# Side-chain changes in a nanobody against a Helicobacter pylori acetyltransferase

The target was UDP-4-amino-4,6-dideoxy-N-acetyl-beta-L-altrosamine N-acetyltransferase from Helicobacter pylori. Its site consisted mainly of beta strands and adjoining loops, and the binder was a nanobody (VHH) of 126 residues. All structures and gains or losses in binding were computed, not measured.

Target sequence: PNTALWMYSAFISLKTHLQFIEDLKNSPSHHYFLFKEEGVYLGVGSITKINFFHKHGYLGIYKNPFLKNGGETILKALECIAFEEFQLHSLHLEVMENNFKAIAFYEKNHYELEGRLKGFISKDKEFIDVLLYYKDKKKYNGQSALKF

Starting nanobody: EVQLQASGGGLVQAGGSLRLSCAASGRTSNIILMAWFRQAPGKEREFVTAIDVLGGSTSYTDSVKGRFTISRDNAKNTVYLEMNSLKPEDTAVYYCATLALIFFSGGQGPELIAYWGQGTQVTVSS

Here is the predicted structure of the unmutated complex.
Amino acid sequence: PNTALWMYSAFISLKTHLQFIEDLKNSPSHHYFLFKEEGVYLGVGSITKINFFHKHGYLGIYKNPFLKNGGETILKALECIAFEEFQLHSLHLEVMENNFKAIAFYEKNHYELEGRLKGFISKDKEFIDVLLYYKDKKKYNGQSALKF
Amino acid sequence: EVQLQASGGGLVQAGGSLRLSCAASGRTSNIILMAWFRQAPGKEREFVTAIDVLGGSTSYTDSVKGRFTISRDNAKNTVYLEMNSLKPEDTAVYYCATLALIFFSGGQGPELIAYWGQGTQVTVSS
Repeated sequence: PNTALWMYSAFISLKTHLQFIEDLKNSPSHHYFLFKEEGVYLGVGSITKINFFHKHGYLGIYKNPFLKNGGETILKALECIAFEEFQLHSLHLEVMENNFKAIAFYEKNHYELEGRLKGFISKDKEFIDVLLYYKDKKKYNGQSALKF
Repeated sequence: EVQLQASGGGLVQAGGSLRLSCAASGRTSNIILMAWFRQAPGKEREFVTAIDVLGGSTSYTDSVKGRFTISRDNAKNTVYLEMNSLKPEDTAVYYCATLALIFFSGGQGPELIAYWGQGTQVTVSS
């Protein structure tokens, strides 16, 4: 029942140097994309737990570990898919409190802290809080995200 | 898990040639990219070249274009690096590396996982 489908979508004409996006879907509410730019795999981006009636979803970014950069390109592509293709109103994410790089990255990209799950993750005999961030469609600038 | 075995390093005079090889074993069916990196003394590890397993396309850092060639054995999970017109600046430990696209059970999405081989020393004397 769980088949990972390798789907090659048409090259996105975003003038962003993205040459290829694969939708590795598991279900209608969970989408995983493999991003490639100018022959280089950037990473996997996800939009999951999508609710099309309430128009929200959750994002995830899993960068190519060989690269220092590329996360912002993945994020811009995910926001385009979420707000333009899926017509969502808001994107949400969870980040462990000790992931300082991810926190700085999302805040730089205008995601706002909306909550904290106290002691939510058990790791190495400790309990770690999970921070909740979001961005709504009103803060999404499609022209800026798609321009090069 | 993927294991990588690199070989072929050594000492060579400037202008000379070397051929490195890297064999992958273990769970190799998920590998989507095979690559070479290098690290010179006192410097950060840097990308040298890669070959896309699915499409066969190659990429090179600017400083090695025209001198280095990456290739893959179609029947094996082995990648080669032909290094020609070697310069003292090419002196480094060369690392074979792969990216694998791993699907986790339990509904967790796929991730790109890097696997690294042990380095092999290349020394180019002037």

Residues are numbered sequentially along each chain, without an antibody numbering scheme. In the starting model, the nanobody's first two binding loops, CDR1 and CDR2, gathered around target Tyr41, a strand residue near Lys36. The third loop, CDR3, lay across target strand residues Tyr32, Leu34, Gly43 and Tyr62 and reached the loop formed by Asn64, Pro65 and Phe66. Binder framework residues Phe37 and Trp116 also met target Phe66. Each variant was compared with its parent, the best design up to that point.

Variant 1. Gly55Asp added an acidic side chain to CDR2, where glycine had made no consistent contact with the target. Predicted affinity was higher, and this variant became the parent. Asp55 formed a salt bridge with target Lys36, so the gain probably came from giving that positive charge another partner.

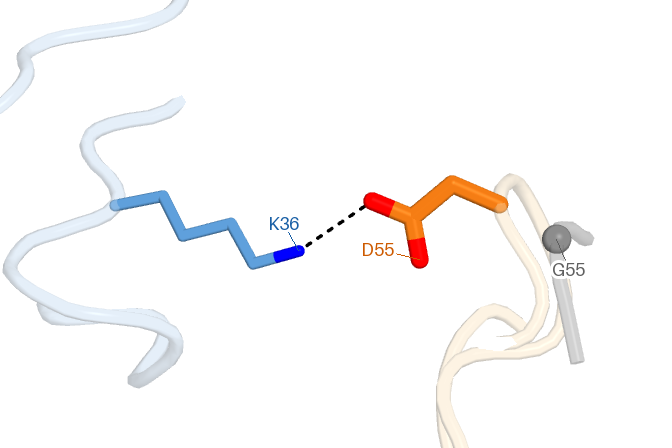
Gly55Asp is shown near target Lys36, with the old residue in gray, the new one in orange and the target residue in blue. Only one of the repeated predictions is pictured each time, with dashes for its possible hydrogen bonds; the text goes by what most predictions agree on, which may be fewer bonds.

Variant 2. Asp52Tyr replaced a CDR2 aspartate that formed a salt bridge with target Lys36 and both hydrogen-bonded to and rested against target Tyr41. The variant underperformed badly in silico and was dropped. It could not be placed reliably on the target, leaving its contacts unknown. Either the lost charge or the bulky ring could have been responsible.

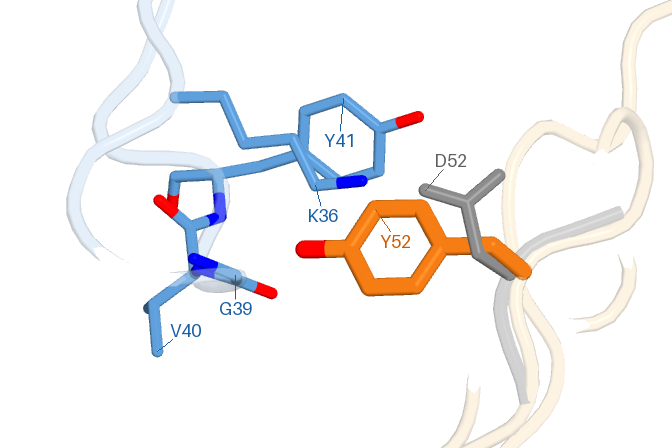
Asp52Tyr is laid onto the parent's pose beside target Lys36 and Tyr41.

Variant 3. In CDR1, Ile32Thr altered a residue that lay against target Leu34 and Tyr41. Predicted affinity fell sharply, so isoleucine stayed. No dependable binding arrangement emerged. Threonine keeps the branching of isoleucine but is smaller and more polar, which may have suited this hydrophobic patch poorly.

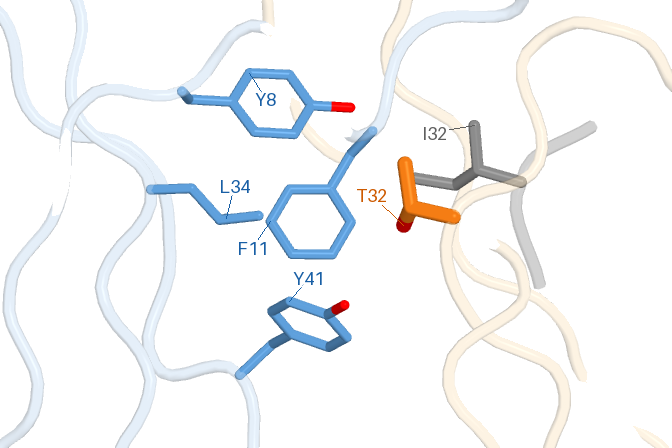
Ile32Thr is shown with target Tyr8, Phe11, Leu34 and Tyr41.

Variant 4. Leu112Val shortened a CDR3 side chain that contacted target Leu34, Gly43 and Asn64. The change was expected to hurt greatly and was discarded. The modelled complex was too uncertain to interpret. A glycine in a strand leaves room for a partner's side chain to approach the backbone, and valine may have been too short to fill the space over target Gly43.

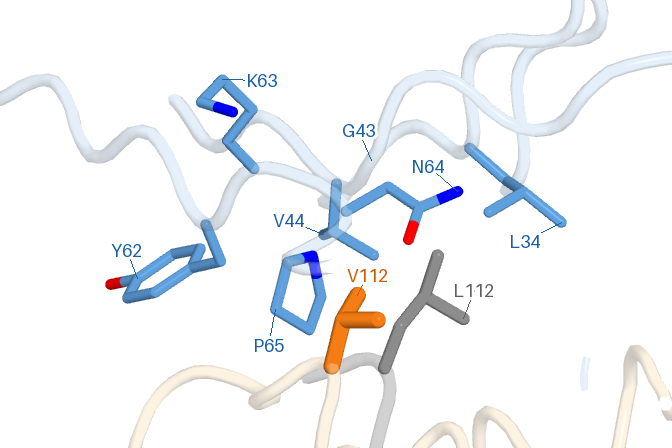
Leu112Val is shown among target residues including Leu34, Gly43 and Asn64.

Variant 5. Leu112Trp enlarged the same leucine, beside target Leu34, Gly43 and Asn64. Predicted affinity was lower, and the parent was retained. Tryptophan kept those partners, added target Tyr62, Lys63 and Pro65, and hydrogen-bonded to the Tyr62 backbone. However, the nanobody shifted, gaining contacts through its Leu101 and Phe103 while losing others through Ile32, Glu111 and Ala114. Accommodating the ring apparently cost more than the new contacts returned.

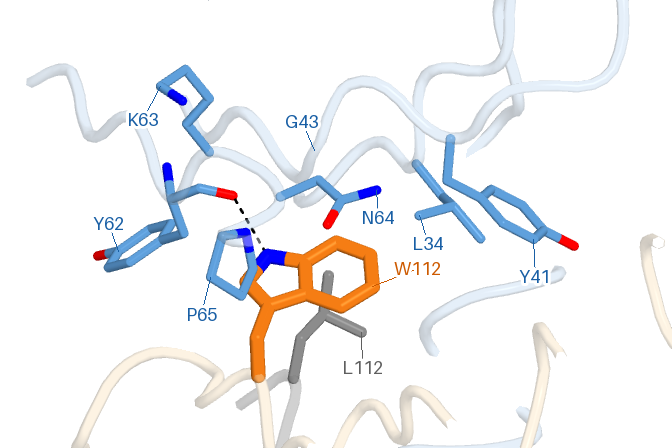
Leu112Trp is shown near target Leu34, Gly43 and Tyr62, with the parent laid onto the variant's pose.

Variant 6. Glu111Gly removed a CDR3 side chain that leaned on target Tyr62. This variant underperformed its parent in silico and was set aside. Glycine only grazed Tyr62, the binder moved, and neighboring binder Leu112 lost touch with target Leu34. Reduced packing and a more flexible loop were both plausible causes.

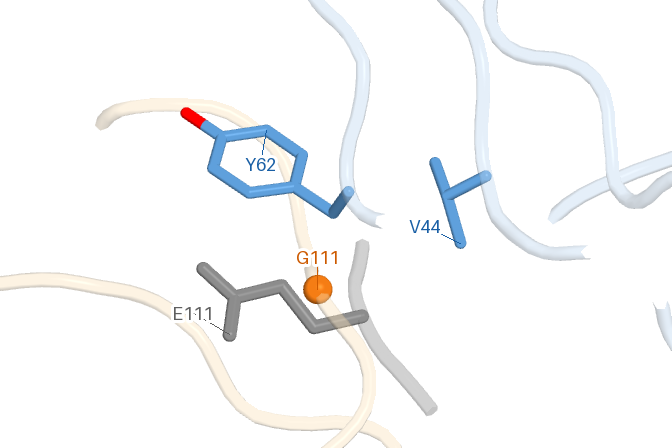
Glu111Gly is shown beside target Val44 and Tyr62.

Variant 7. Leu101Tyr put an aromatic ring at a CDR3 position where leucine had only brushed target Leu34 and Val44. Predicted affinity was much lower, and leucine was kept. The variant had no trustworthy placement on the target. Tyrosine may have been the wrong shape, but the parent's faint contacts did not explain so large a loss.

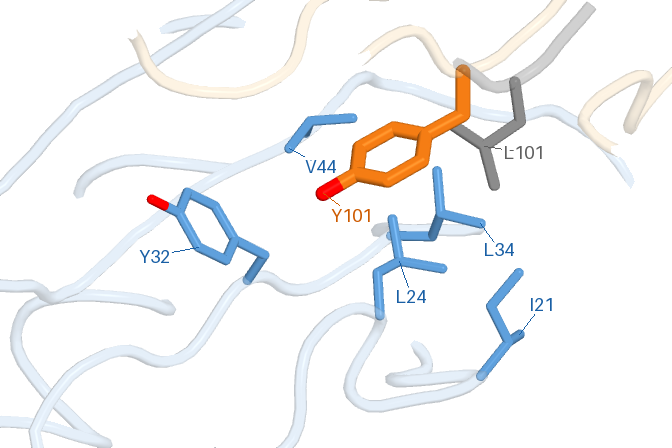
Leu101Tyr is shown with target residues including Tyr32, Leu34 and Val44.

Variant 8. Ala35Tyr enlarged a CDR1 residue that had no lasting contact with the target. The change was expected to help and was carried forward alongside Gly55Asp. Tyr35 hydrogen-bonded to target Asn64 and lay against Phe66. As the pose adjusted, binder Ala50 and Ser57 reached target Tyr41, while binder Ile32 lost its packing and Asp52 its salt bridge. Tyrosine probably spanned a gap that alanine could not, offering both a polar group and a ring to the target loop.

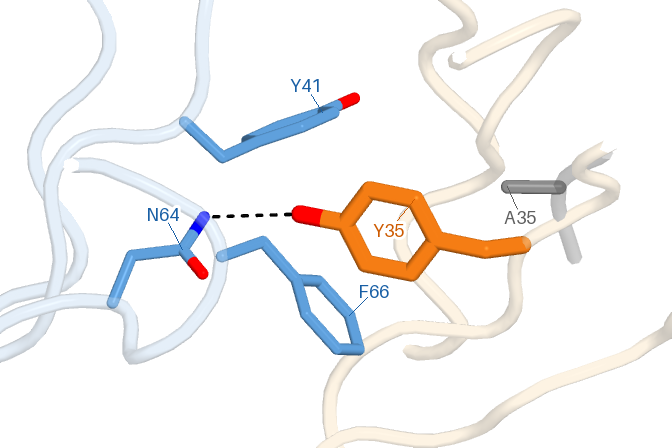
Ala35Tyr is shown with target Tyr41, Asn64 and Phe66.

Variant 9. Leu33Trp changed a CDR1 leucine that, in the new parent, sat against target Leu34 and Tyr41. The variant underperformed in silico and was not kept. Tryptophan held both contacts and reached target Gly43. Binder Asp52 and Asp55 regained salt bridges to target Lys36, while binder Thr58 lost a backbone hydrogen bond to it. These contacts gave no clear reason for the decline.

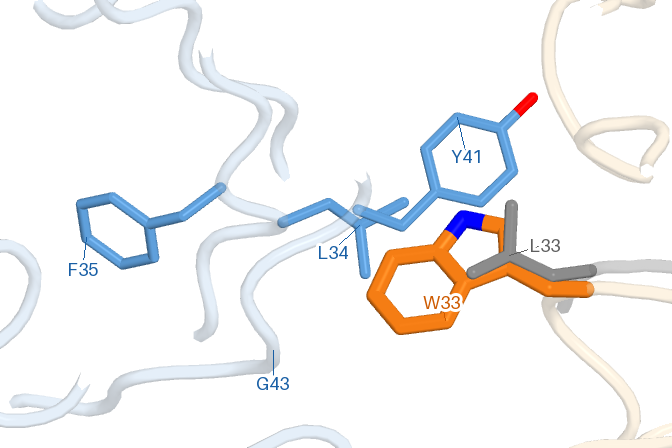
Leu33Trp is shown beside target Leu34, Phe35, Tyr41 and Gly43.

Variant 10. Leu101Val trimmed a CDR3 leucine that now rested on target Tyr32. A large drop in predicted affinity ruled the change out. Valine made only glancing contact with target Val44 and may have lacked the necessary reach. Together with the tyrosine variant, this suggested a position sensitive to side-chain size and shape.

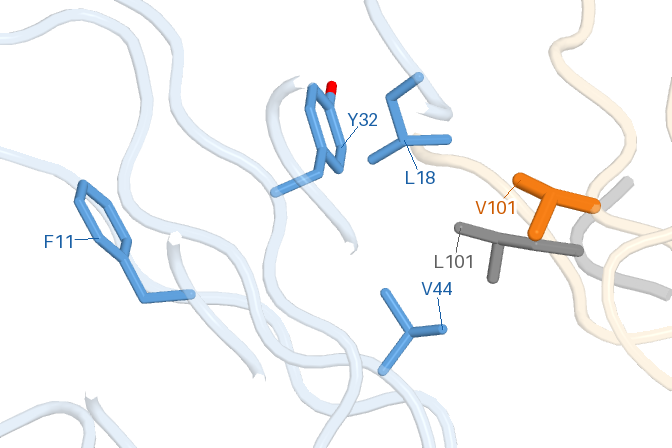
Leu101Val is shown with target Phe11, Leu18, Tyr32 and Val44.

Variant 11. Leu33Gln placed an amide where leucine contacted target Leu34 and Tyr41. The variant outperformed its parent in silico and replaced it. Gln33 still lay against target Tyr41 and also hydrogen-bonded to the backbone of Gly39 and Tyr41. In the shifted pose, binder Ile32 returned to target Tyr41, binder Phe47 met target Val40, and binder Asp52 recovered its salt bridge, although binder Ala50 and Ser57 lost contacts with Tyr41. The likely advantage was that an amide can pair with exposed backbone groups, which a hydrocarbon cannot do.

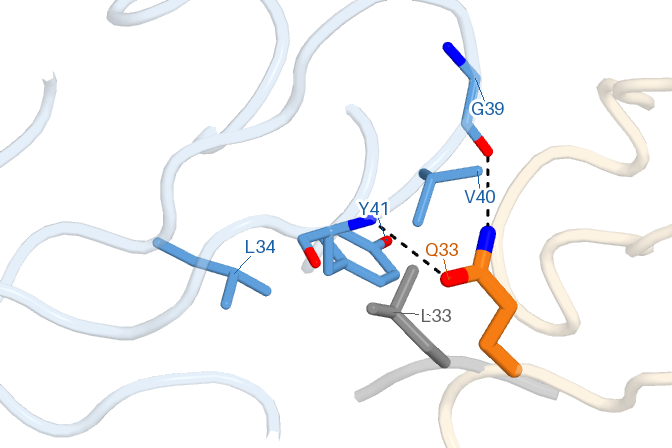
Leu33Gln is shown with target Leu34, Gly39, Val40 and Tyr41.

Variant 12. Gln33Met exchanged that glutamine, bonded to the backbone of target Gly39 and Tyr41, for a nonpolar residue of similar length. Predicted affinity was far lower, so glutamine remained. Methionine touched Tyr41 but made neither hydrogen bond. The binder also moved, and its losses included the bond from Tyr35 to target Asn64. Length alone seemed unable to substitute for the amide.

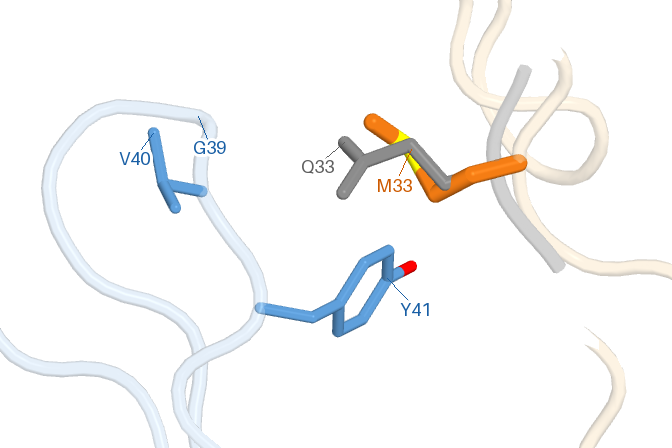
Gln33Met is shown beside target Gly39, Val40 and Tyr41.

Variant 13. Gln33Ile put a branched hydrocarbon in place of the same partner of target Gly39 and Tyr41. The change was expected to hurt severely and was rejected. Isoleucine kept the Tyr41 packing without the backbone bonds. The pose shifted, separating binder Phe47 from target Val40 and breaking the hydrogen bond from binder Asp52 to target Tyr41. This supported the inference that hydrogen bonding made glutamine valuable.

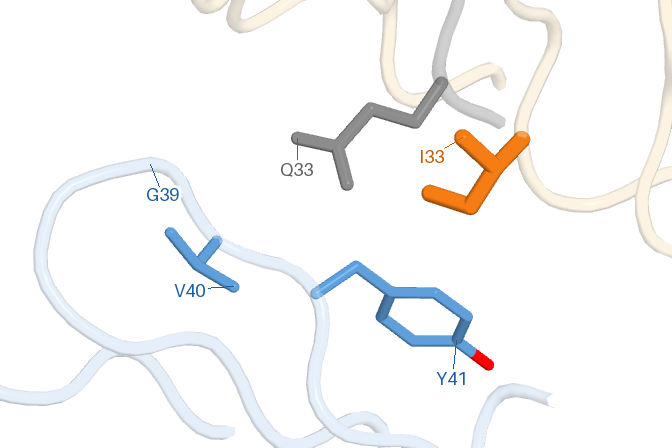
Gln33Ile is shown with target Gly39, Val40 and Tyr41.

Variant 14. Leu54Asn introduced a polar side chain in CDR2, where leucine only skimmed target Tyr41. Predicted affinity was essentially unchanged, and the parent stood. Asparagine made similarly slight contact with Tyr41, suggesting that neither side chain contributed much.

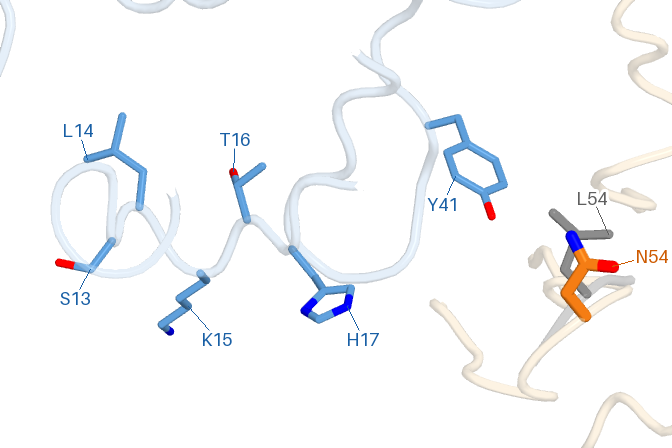
Leu54Asn is shown with target Tyr41 and the segment from Ser13 to His17.

Variant 15. Ser57Asp added a negative charge at a CDR2 position that hydrogen-bonded to target Lys36. The variant performed about as well as its parent in silico and was not adopted. A salt bridge replaced the hydrogen bond. With binder Asp52 and Asp55 already nearby, the extra attraction may have been offset by repulsion between the acids or by the cost of shedding water.

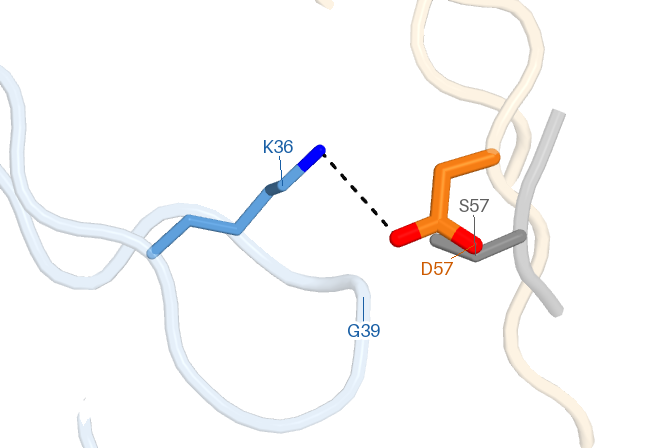
Ser57Asp is shown near target Lys36 and Gly39.

Variant 16. Ile32Leu moved the branch point of the CDR1 side chain lying against target Leu34 and Tyr41. Predicted affinity dropped steeply, and isoleucine was retained. Leucine kept only the Tyr41 contact. Although CDR3 gained contacts, binder Phe47 and Ser59 lost theirs with the target stretch from Glu38 to Val40. Taken with the threonine variant, this implied that both the shape and the nonpolar character of isoleucine mattered.

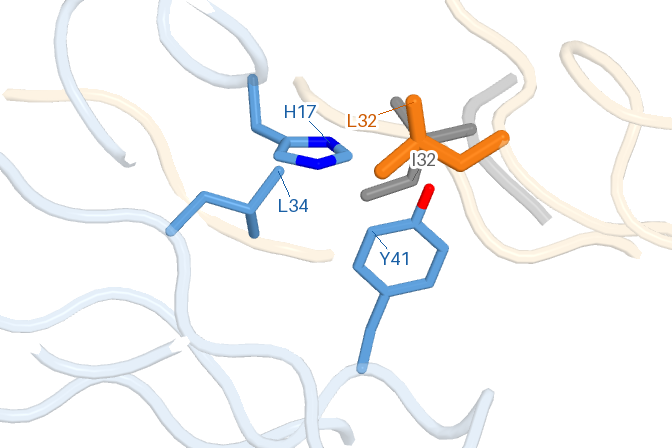
Ile32Leu is shown with target His17, Leu34 and Tyr41.

Variant 17. Leu112Ser put a small polar residue where the CDR3 leucine now contacted target Gly43, Tyr62 and Lys63. The variant underperformed by a wide margin in silico and was dropped. Serine scarcely reached target Tyr62, Lys63 and Pro65, and binder Phe47 and Ala114 lost contacts too. With valine and tryptophan also disfavored, the space appeared to fit leucine closely.

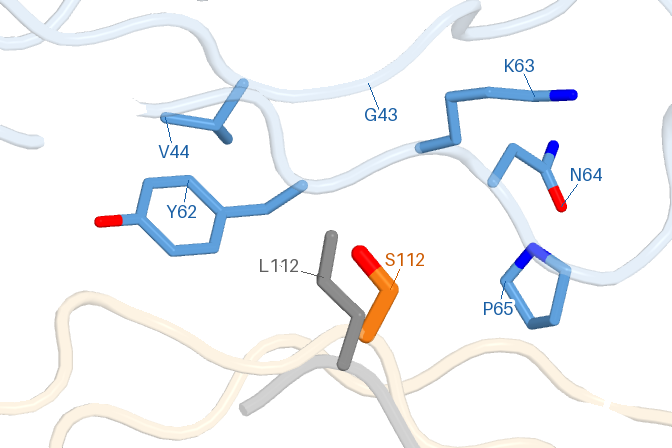
Leu112Ser is shown among target residues including Gly43, Tyr62, Lys63 and Pro65.

Variant 18. Ser29Ala removed a hydroxyl from a CDR1 residue with no persistent target contact. The change was expected to make little difference, and serine was left in place. Alanine likewise found no regular partner, consistent with a position outside the working interface.

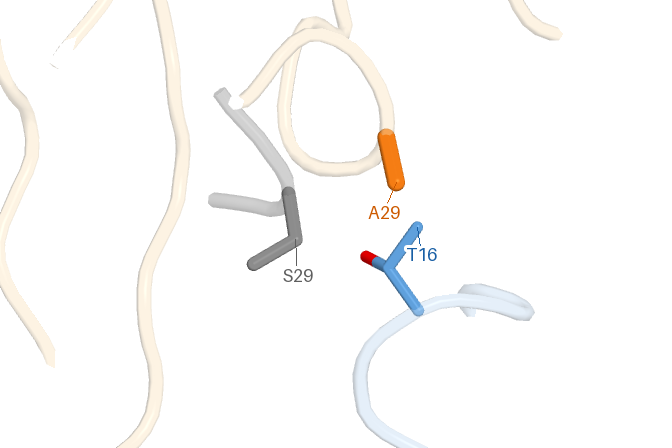
Ser29Ala is shown with target Thr16.

The best design overall was variant 11, which carried Leu33Gln + Ala35Tyr + Gly55Asp. Its predicted affinity was far higher than that of the starting nanobody, and its interface was modelled with confidence.

Final nanobody: EVQLQASGGGLVQAGGSLRLSCAASGRTSNIIQMYWFRQAPGKEREFVTAIDVLDGSTSYTDSVKGRFTISRDNAKNTVYLEMNSLKPEDTAVYYCATLALIFFSGGQGPELIAYWGQGTQVTVSS

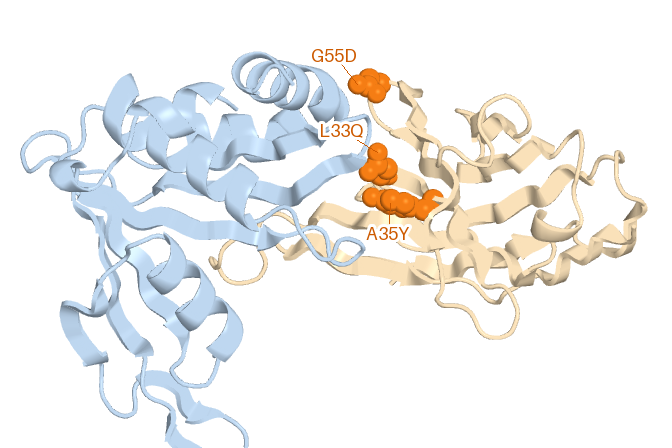
The final complex is shown with the target in pale blue, the binder in pale orange and the side chains from Leu33Gln + Ala35Tyr + Gly55Asp as orange spheres.

Along the target stretch from Lys36 to Tyr41, the predictions favored well-placed polar groups on the binder: an amide at position 33 for the exposed backbone, and aspartates at 52 and 55 for the lysine. At the target loop from Asn64 to Phe66, they favored a hydrogen-bonding ring, binder Tyr35. Binder Phe37, Ala97, Leu99, Ala114 and Trp116 also surrounded that loop, while Phe103 and Pro110 met target Tyr32, but none of these was varied.

Over the target strands, the predictions favored closely fitted hydrophobic side chains, namely binder Ile32, Leu101 and Leu112, along with glutamate over glycine at 111. They argued against resizing or reshaping those hydrophobic residues, making position 33 nonpolar, or trading Asp52 for a bulky ring. A further acid at binder position 57 brought no clear predicted benefit, and positions 29 and 54 tolerated the changes tried.